The target was the calcium/calmodulin-dependent protein kinase type II alpha chain from Apocrita, possibly a single domain of it.

Target sequence: MPIVLFSLINNLSTIPARRQEIIKMTEQLIESINTGDFEAYTKICDPHLTAFEPEALGNLVEGMDFHKFYFDNVLGKNCKAVNTTILNPHVHLLGEDAACIAYVRLTQYMDKQGVAHTHQSEESRVWHKRDNKWQNVHFHRSAVTGPSPFTYNHK

Starting minibinder sequence: MSIEQIDRMKEQFFAFARRSNDRQMILAIARLAYGEVERFAQETDDPADRARAEEIMREVERERRRALQ

A model of the two together, with the target as the first chain:
């Protein structure tokens, strides 16, 4: 019991281990999205989750209603074979019970014609631990779909 | 999607729009619903299904306007 348990306890309390835990939670959340598993999604999210999503047209989404509609009617209805990659995640530990993660998300999918596509989005998510369980309490998702004003100003 | 799934999605939007006070959320969900019905109408080879989908698009738009009064 002594050496193995001591190592596990130390690994759970280290900064790299705590950051890896947040990455793992984020991967689990994204997997629930990729598989259309709304029940898993709601277990990982705070019931009063807030979000900015491109599909909400700049309005703050609150609660589960928007996400349920999206899972029921939009996710997976027009494409298959979803694979998601998290690029360059950065985790900010905010004390012991909160964290913010930021990353680029690449989603690879096949359309109905069998053509492969890749979508890029940028995400940040705020995680809060309550009753020893991490829940996503807020996120902001954007998508790179056009050039910025700075880019055009170089021309 | 099938036309039956499209009709169920319409009813889900109606149920949301009738119970919600969030005008911007109603607009956002209406646009999702409209877009899915429009895609179905463009892709289907069945003229009856296309005609029904186009009717559903009008129903969604009418409900959006009613809920945003």

Every structure and binding outcome described here came from computation, and none was measured experimentally.

Trial 1 made the edits E36D + E43S, and predicted binding was much weaker. In the binder's second helix, E36 had packed against the target's V74 and hydrogen-bonded to its N78, while E43 had formed a salt bridge with the target's K112. The variant could not be placed with confidence. Lost reach at both positions and lost charge at 43 were plausible causes, but could not be separated.

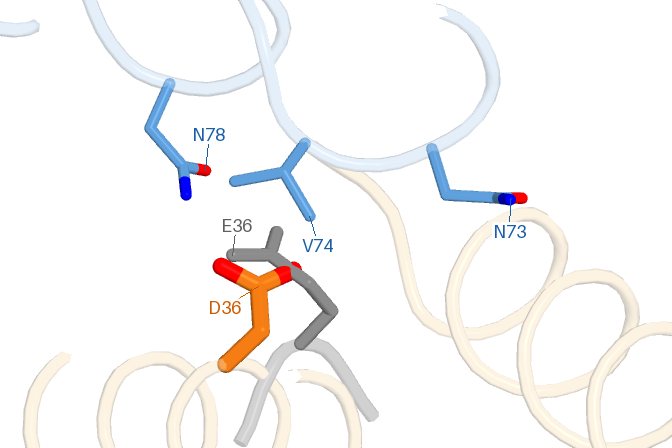
E36D is shown with the old side chain in gray, the new one in orange, and target residues N73, V74 and N78 in blue. Throughout, dashed lines are the polar contacts of just the one model drawn; the text counts only contacts that most of the models share.

Trial 2 introduced R31H, and the modelled interface improved. In the second helix, R31 had rested against the target's L57; histidine kept that contact and added the target's E55. Its compact ring may have suited this spot better than a long, flexible arginine. The edit was carried forward in the best design so far.

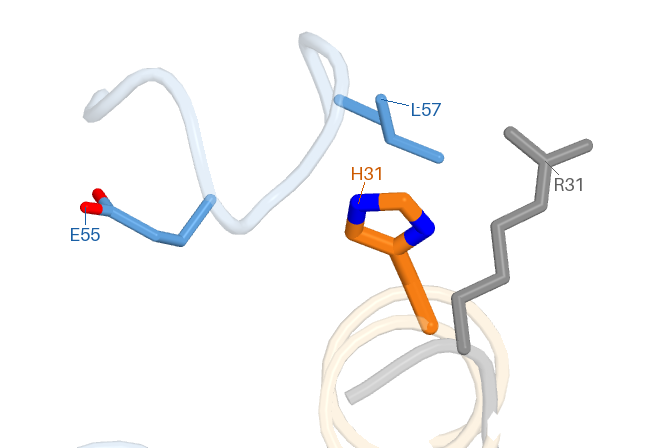
R31H is shown with target residues E55 and L57.

With R19M in trial 3, computed binding went down sharply. R19, in the first helix, had formed a salt bridge with the target's D65, whereas methionine made no lasting contact. The binder's M25 newly touched the target's E62, but this apparently did not make up for the missing charge pair.

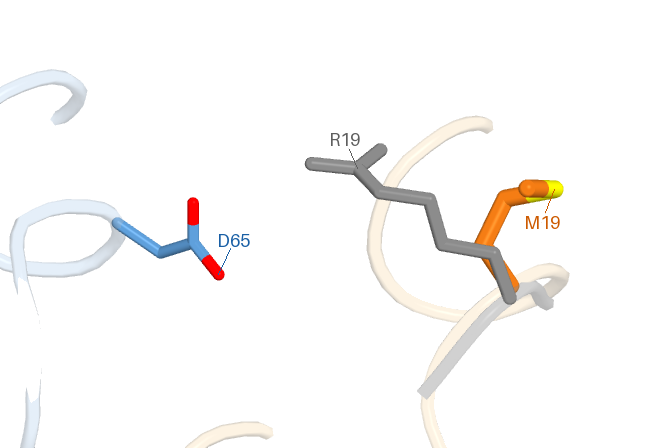
R19M is shown with target residue D65.

Trial 4, H31K + L32H, was far inferior by the score and gave no reliable pose. Besides giving up the ring at 31, it replaced the second-helix leucine that had nestled among the target's E55, F66, F69, Y70 and V74. A polar histidine probably suited that largely hydrophobic patch poorly, although the lysine may also have contributed.

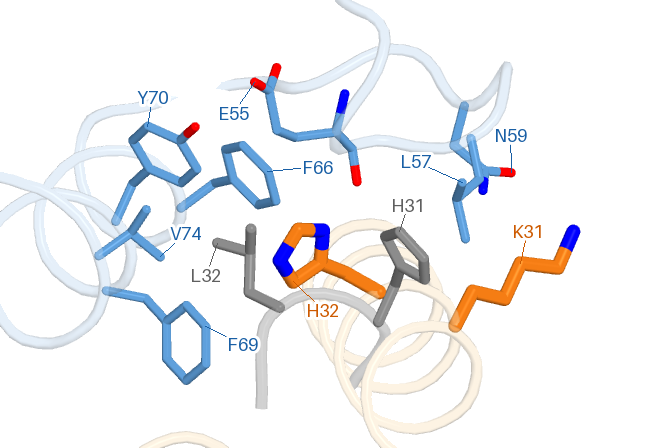
L32H and H31K are shown with target residues E55, L57, N59, F66, F69, Y70 and V74.

In trial 5, A28W was predicted to be harmful. The second-helix alanine had sat against the target's A56 and F66, and tryptophan extended this to N59 and V61. Elsewhere, however, the binder's R19 lost its salt bridge to D65, its Q24 stopped packing on N59, and its L32 came away from V74. The large ring seemed to gain its contacts by unsettling the surrounding fit.

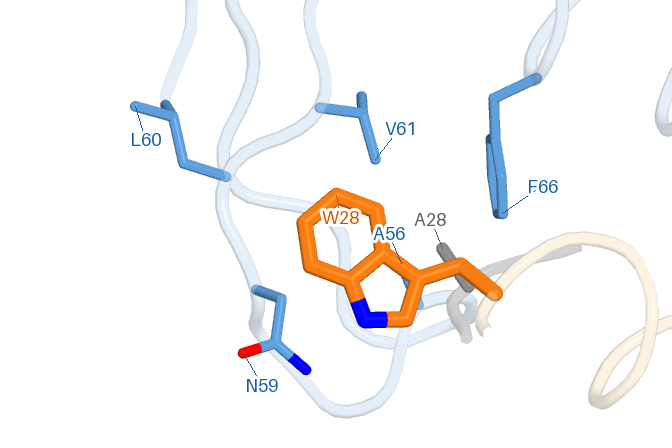
A28W is shown with target residues A56, N59, L60, V61 and F66.

Trial 6 combined M9F + F13Y, and the modelled interface deteriorated severely. Both original first-helix residues had packed against the target's F69, with M9 also touching its N73. No trustworthy pose emerged, so it remained unclear whether the rigid ring at 9, the added hydroxyl at 13, or both had disturbed this packing.

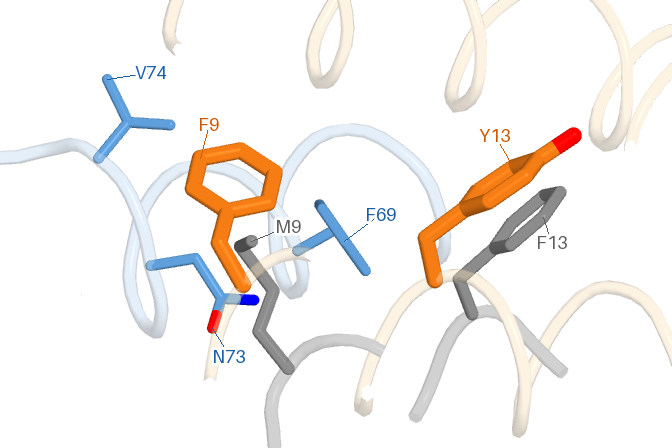
M9F and F13Y are shown with target residues F69, N73 and V74.

Trial 7 paired F16I + M25K, and predicted binding was stronger. In the first helix, I16 packed against the target's D65 as phenylalanine had. In the second, M25 had lain against the target's V61, D65 and F66; lysine kept the D65 packing and formed salt bridges with both E62 and D65. The binder's M1 lost contact with the target's K77, and its E36 lost the hydrogen bond to N78. Matching the acidic patch was a plausible source of the gain, though this trial did not separate the edits. Both joined R31H in the best design so far.

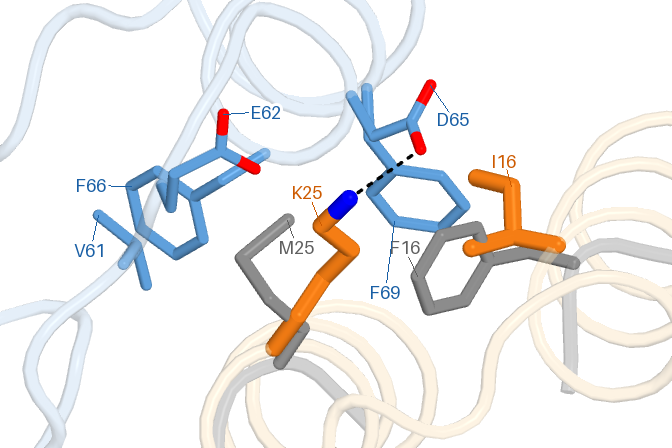
M25K and F16I are shown with target residues V61, E62, D65, F66 and F69.

After F13N + I16T in trial 8, computed binding fell steeply and the pose was uncertain. F13 had packed against the target's F69, and I16 against its D65. Making both smaller and more polar probably stripped useful packing surface from the first helix, and may also have made that helix less stable.

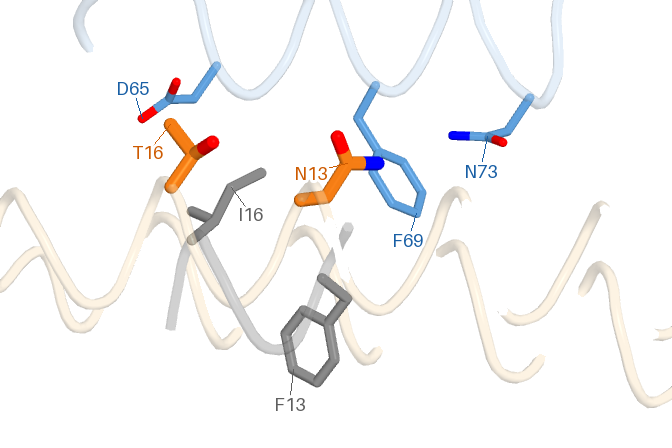
I16T and F13N are overlaid on the earlier design's pose, with target residues D65, F69 and N73.

Trial 9 tested Q12N, which was predicted to be very harmful. The first-helix glutamine had packed against the target's F69 while hydrogen-bonding to its D72 and N73. Asparagine retained the packing but made neither hydrogen bond. Since it carries the same amide on a side chain one carbon shorter, reach appeared to be essential here.

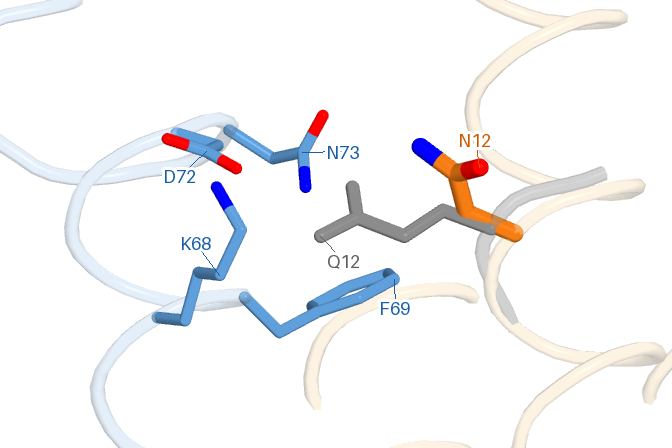
Q12N is shown with target residues K68, F69, D72 and N73.

In trial 10, I16R left predicted binding far weaker, with no dependable pose. Isoleucine had packed against the target's D65, so a positive charge might have seemed a natural partner. The binder's R19 and K25 already paired with that aspartate, however, and another long cation may have crowded or repelled them.

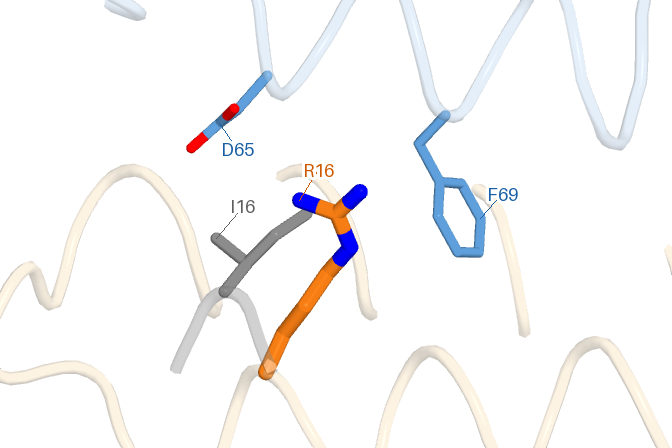
I16R is shown with target residues D65 and F69.

A28H, in trial 11, was markedly inferior by the score. Like tryptophan, histidine added the target's N59 and V61 to alanine's contacts with A56 and F66. Meanwhile, the binder's Q24 came away from the target's N59 and L60, and its K25 lost the salt bridge to E62. Again a ring seemed to displace its neighbors, though size alone could not explain why histidine fared worse than tryptophan.

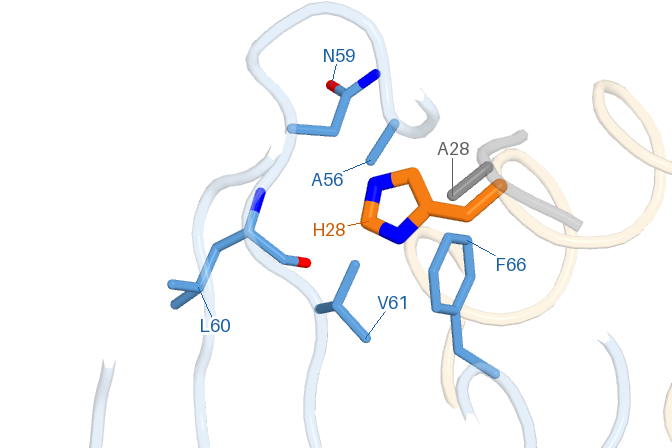
A28H is shown with target residues A56, N59, L60, V61 and F66.

Trial 12 restored methionine with K25M, and computed binding went down. M25 packed against the target's V61 and D65, and the binder's L27 gained contact with the target's N59, but the salt bridges to E62 and D65 were gone. Because I16 stayed in place, this showed that lysine itself helped the prediction, most likely through its charge.

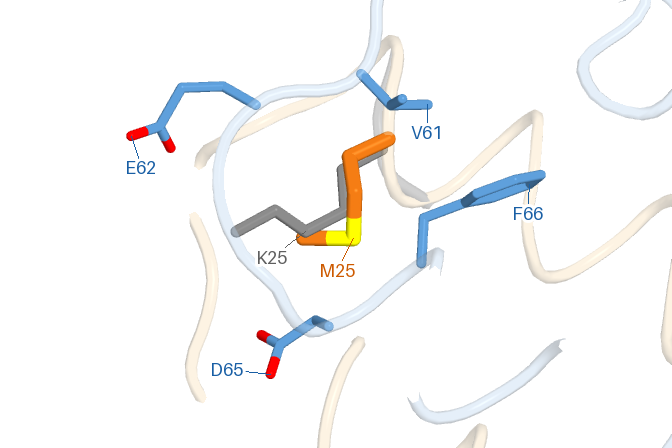
K25M is shown with target residues V61, E62, D65 and F66.

Trial 13 brought A33L + R39Y to the second helix, and the modelled interface deteriorated. Leucine touched the target's F69 as alanine had, while tyrosine gave up arginine's packing on the target's N78 and only grazed its K112. The binder's M1 regained the target's K77, but F13 lost F69 and E43 lost its salt bridge to K112. Leucine may have crowded F13, and tyrosine may have disturbed E43; neither edit was tested alone.

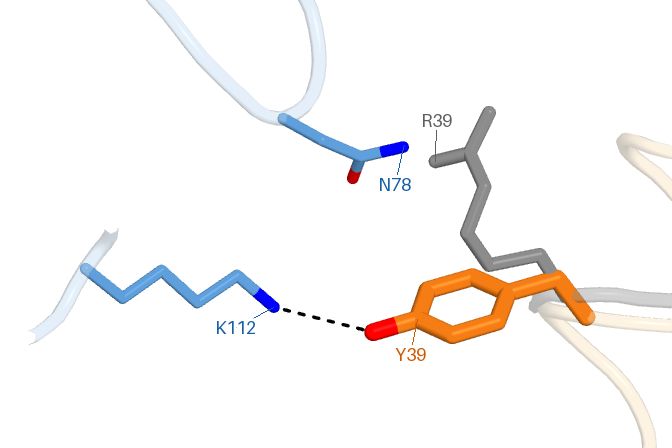
R39Y is shown with target residues N78 and K112.

With A28L + E36L in trial 14, predicted binding was considerably weaker. The leucines kept the existing partners on the target, A56 and F66 for position 28 and V74 for position 36. Yet the binder's F13, Q24 and R39 lost the target's F69, L60 and N78, respectively. This was consistent with crowding at 28, although removing the glutamate could also have mattered.

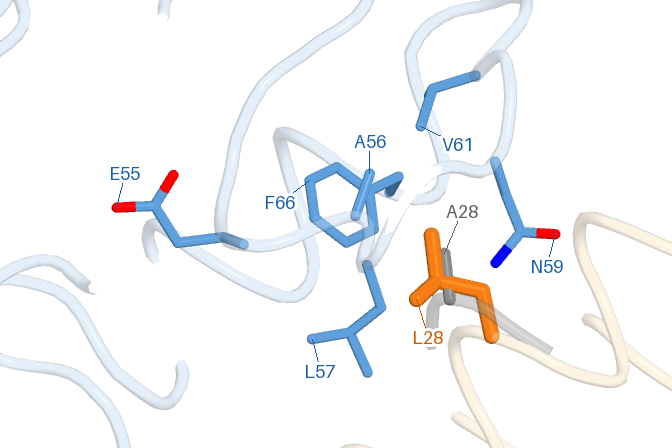
A28L is shown with target residues E55, A56, L57, N59, V61 and F66.

Trial 15, R19Y, was predicted to be strongly harmful. The salt bridge to the target's D65 disappeared, and tyrosine found no stable partner despite its hydroxyl. Together with the methionine result, this suggested that position 19 needed a positive charge, and that side-chain length or bulk was no substitute.

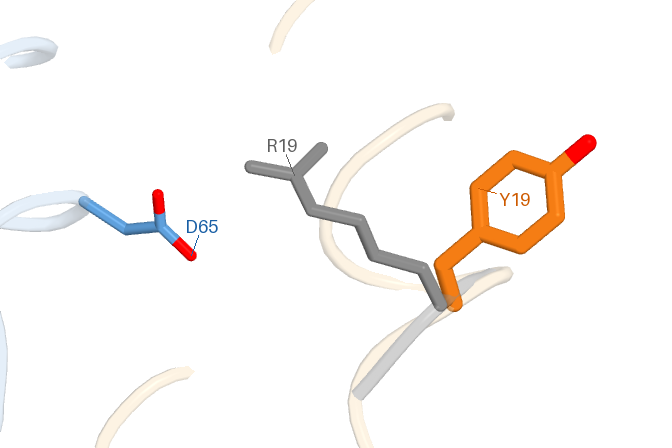
R19Y is shown with target residue D65.

In trial 16, A33D + R39F sent computed binding far down and left the binder without a convincing pose. A33 had lain against the target's F69, where a charged aspartate would probably be costly to bury. Phenylalanine also replaced the arginine that had packed against the target's N78, so either edit could have been responsible.

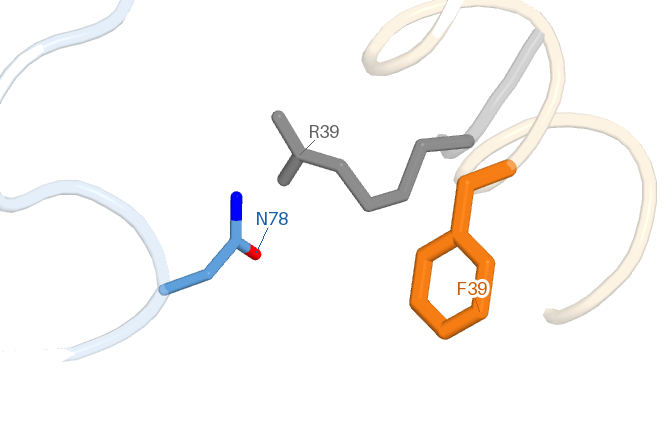
R39F is overlaid on the earlier design's pose, with target residue N78.

Trial 17 made the edit Q24D, and predicted binding was essentially unchanged. Near the start of the second helix, glutamine had packed against the target's N59 and L60. Aspartate kept only N59, and the binder's R39 lost the target's N78. Those contacts apparently mattered little here. The edit was not carried forward.

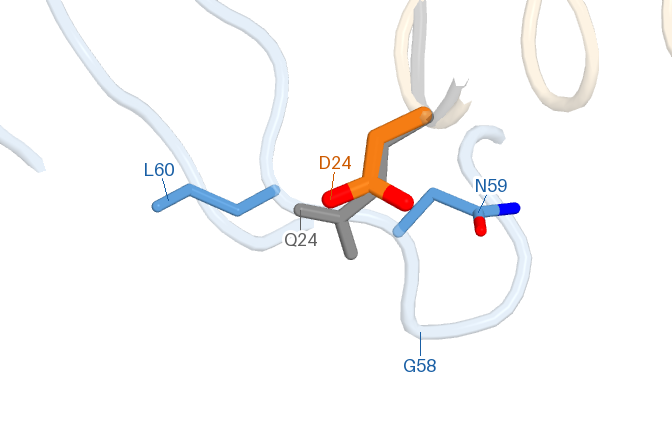
Q24D is shown with target residues G58, N59 and L60.

L27S, in trial 18, was predicted to be harmless but brought no gain. Both leucine and serine only brushed the target's N59, suggesting that this second-helix position lay at the margin of the interface, where size and polarity mattered little. The best design so far kept its leucine.

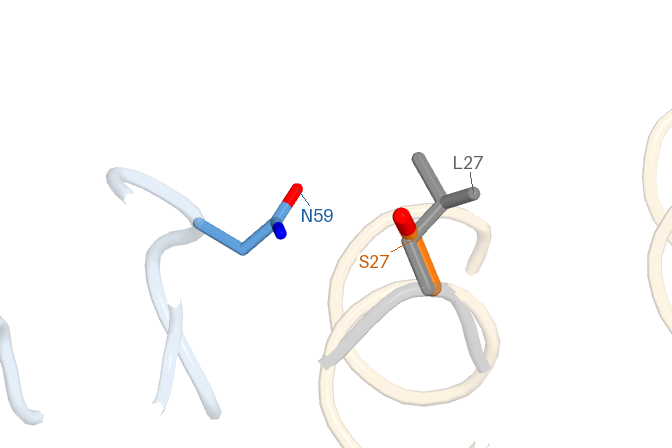
L27S is shown with target residue N59.

Trial 19 introduced L32K, which was far inferior by the score and yielded no credible pose. Leucine had packed among the target's E55, F66, F69, Y70 and V74. Even with E55 nearby, burying a charge among those mostly hydrophobic side chains was probably too costly. This single edit supported the suspicion about polarity at 32 raised by trial 4.

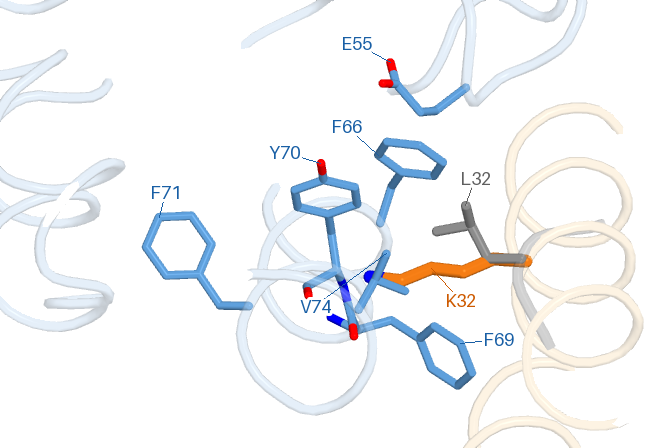
L32K is overlaid on the earlier design's pose, with target residues E55, F66, F69, Y70, F71 and V74.

The best design overall came from trial 7 and carried F16I + M25K + R31H. It had a confidently modelled interface and was far superior to the starting design by the score.

Final minibinder sequence: MSIEQIDRMKEQFFAIARRSNDRQKILAIAHLAYGEVERFAQETDDPADRARAEEIMREVERERRRALQ

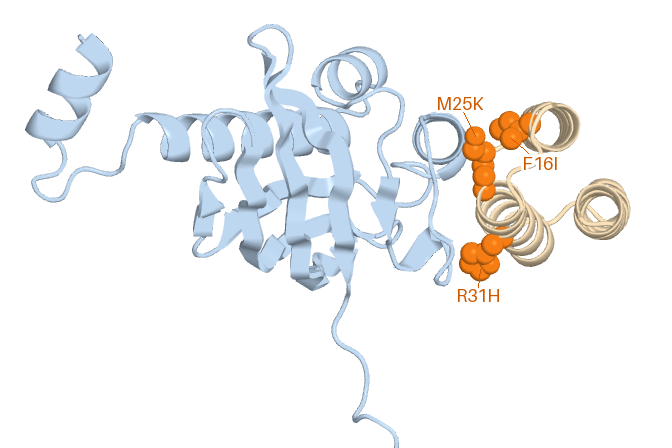
The whole final complex is shown with the target in pale blue, the binder in pale orange, and side chains that differ from the start as orange spheres.

The predictions favored a binder that covered the target's hydrophobic patch at F66, F69, Y70 and V74 with closely fitting nonpolar side chains. The binder's L32 was central, supported by I29 and A33, with M9 and F13 meeting F69 from the first helix. Alanine was preferred at 28, against the target's A56 and F66.

Around this core, the predictions favored positive charge at binder positions 19 and 25, facing the target's D65 and E62, with nonpolar isoleucine alongside at 16. They also favored glutamine at 12, long enough to reach the target's D72 and N73, and histidine over arginine at 31, beside the target's L57. The binder's E36, R39 and E43 met the target's V74, N78 and K112, but were only edited in pairs, so their individual worth remained uncertain. Positions 24 and 27 tolerated the smaller polar residues tried.

The changes to avoid, according to the predictions, were polar or charged residues at 32, larger side chains at 28, arginine at 16, a shorter amide at 12, and loss of charge at 19 or 25. Added contacts did not improve predicted binding when they came at the expense of established packing and salt bridges.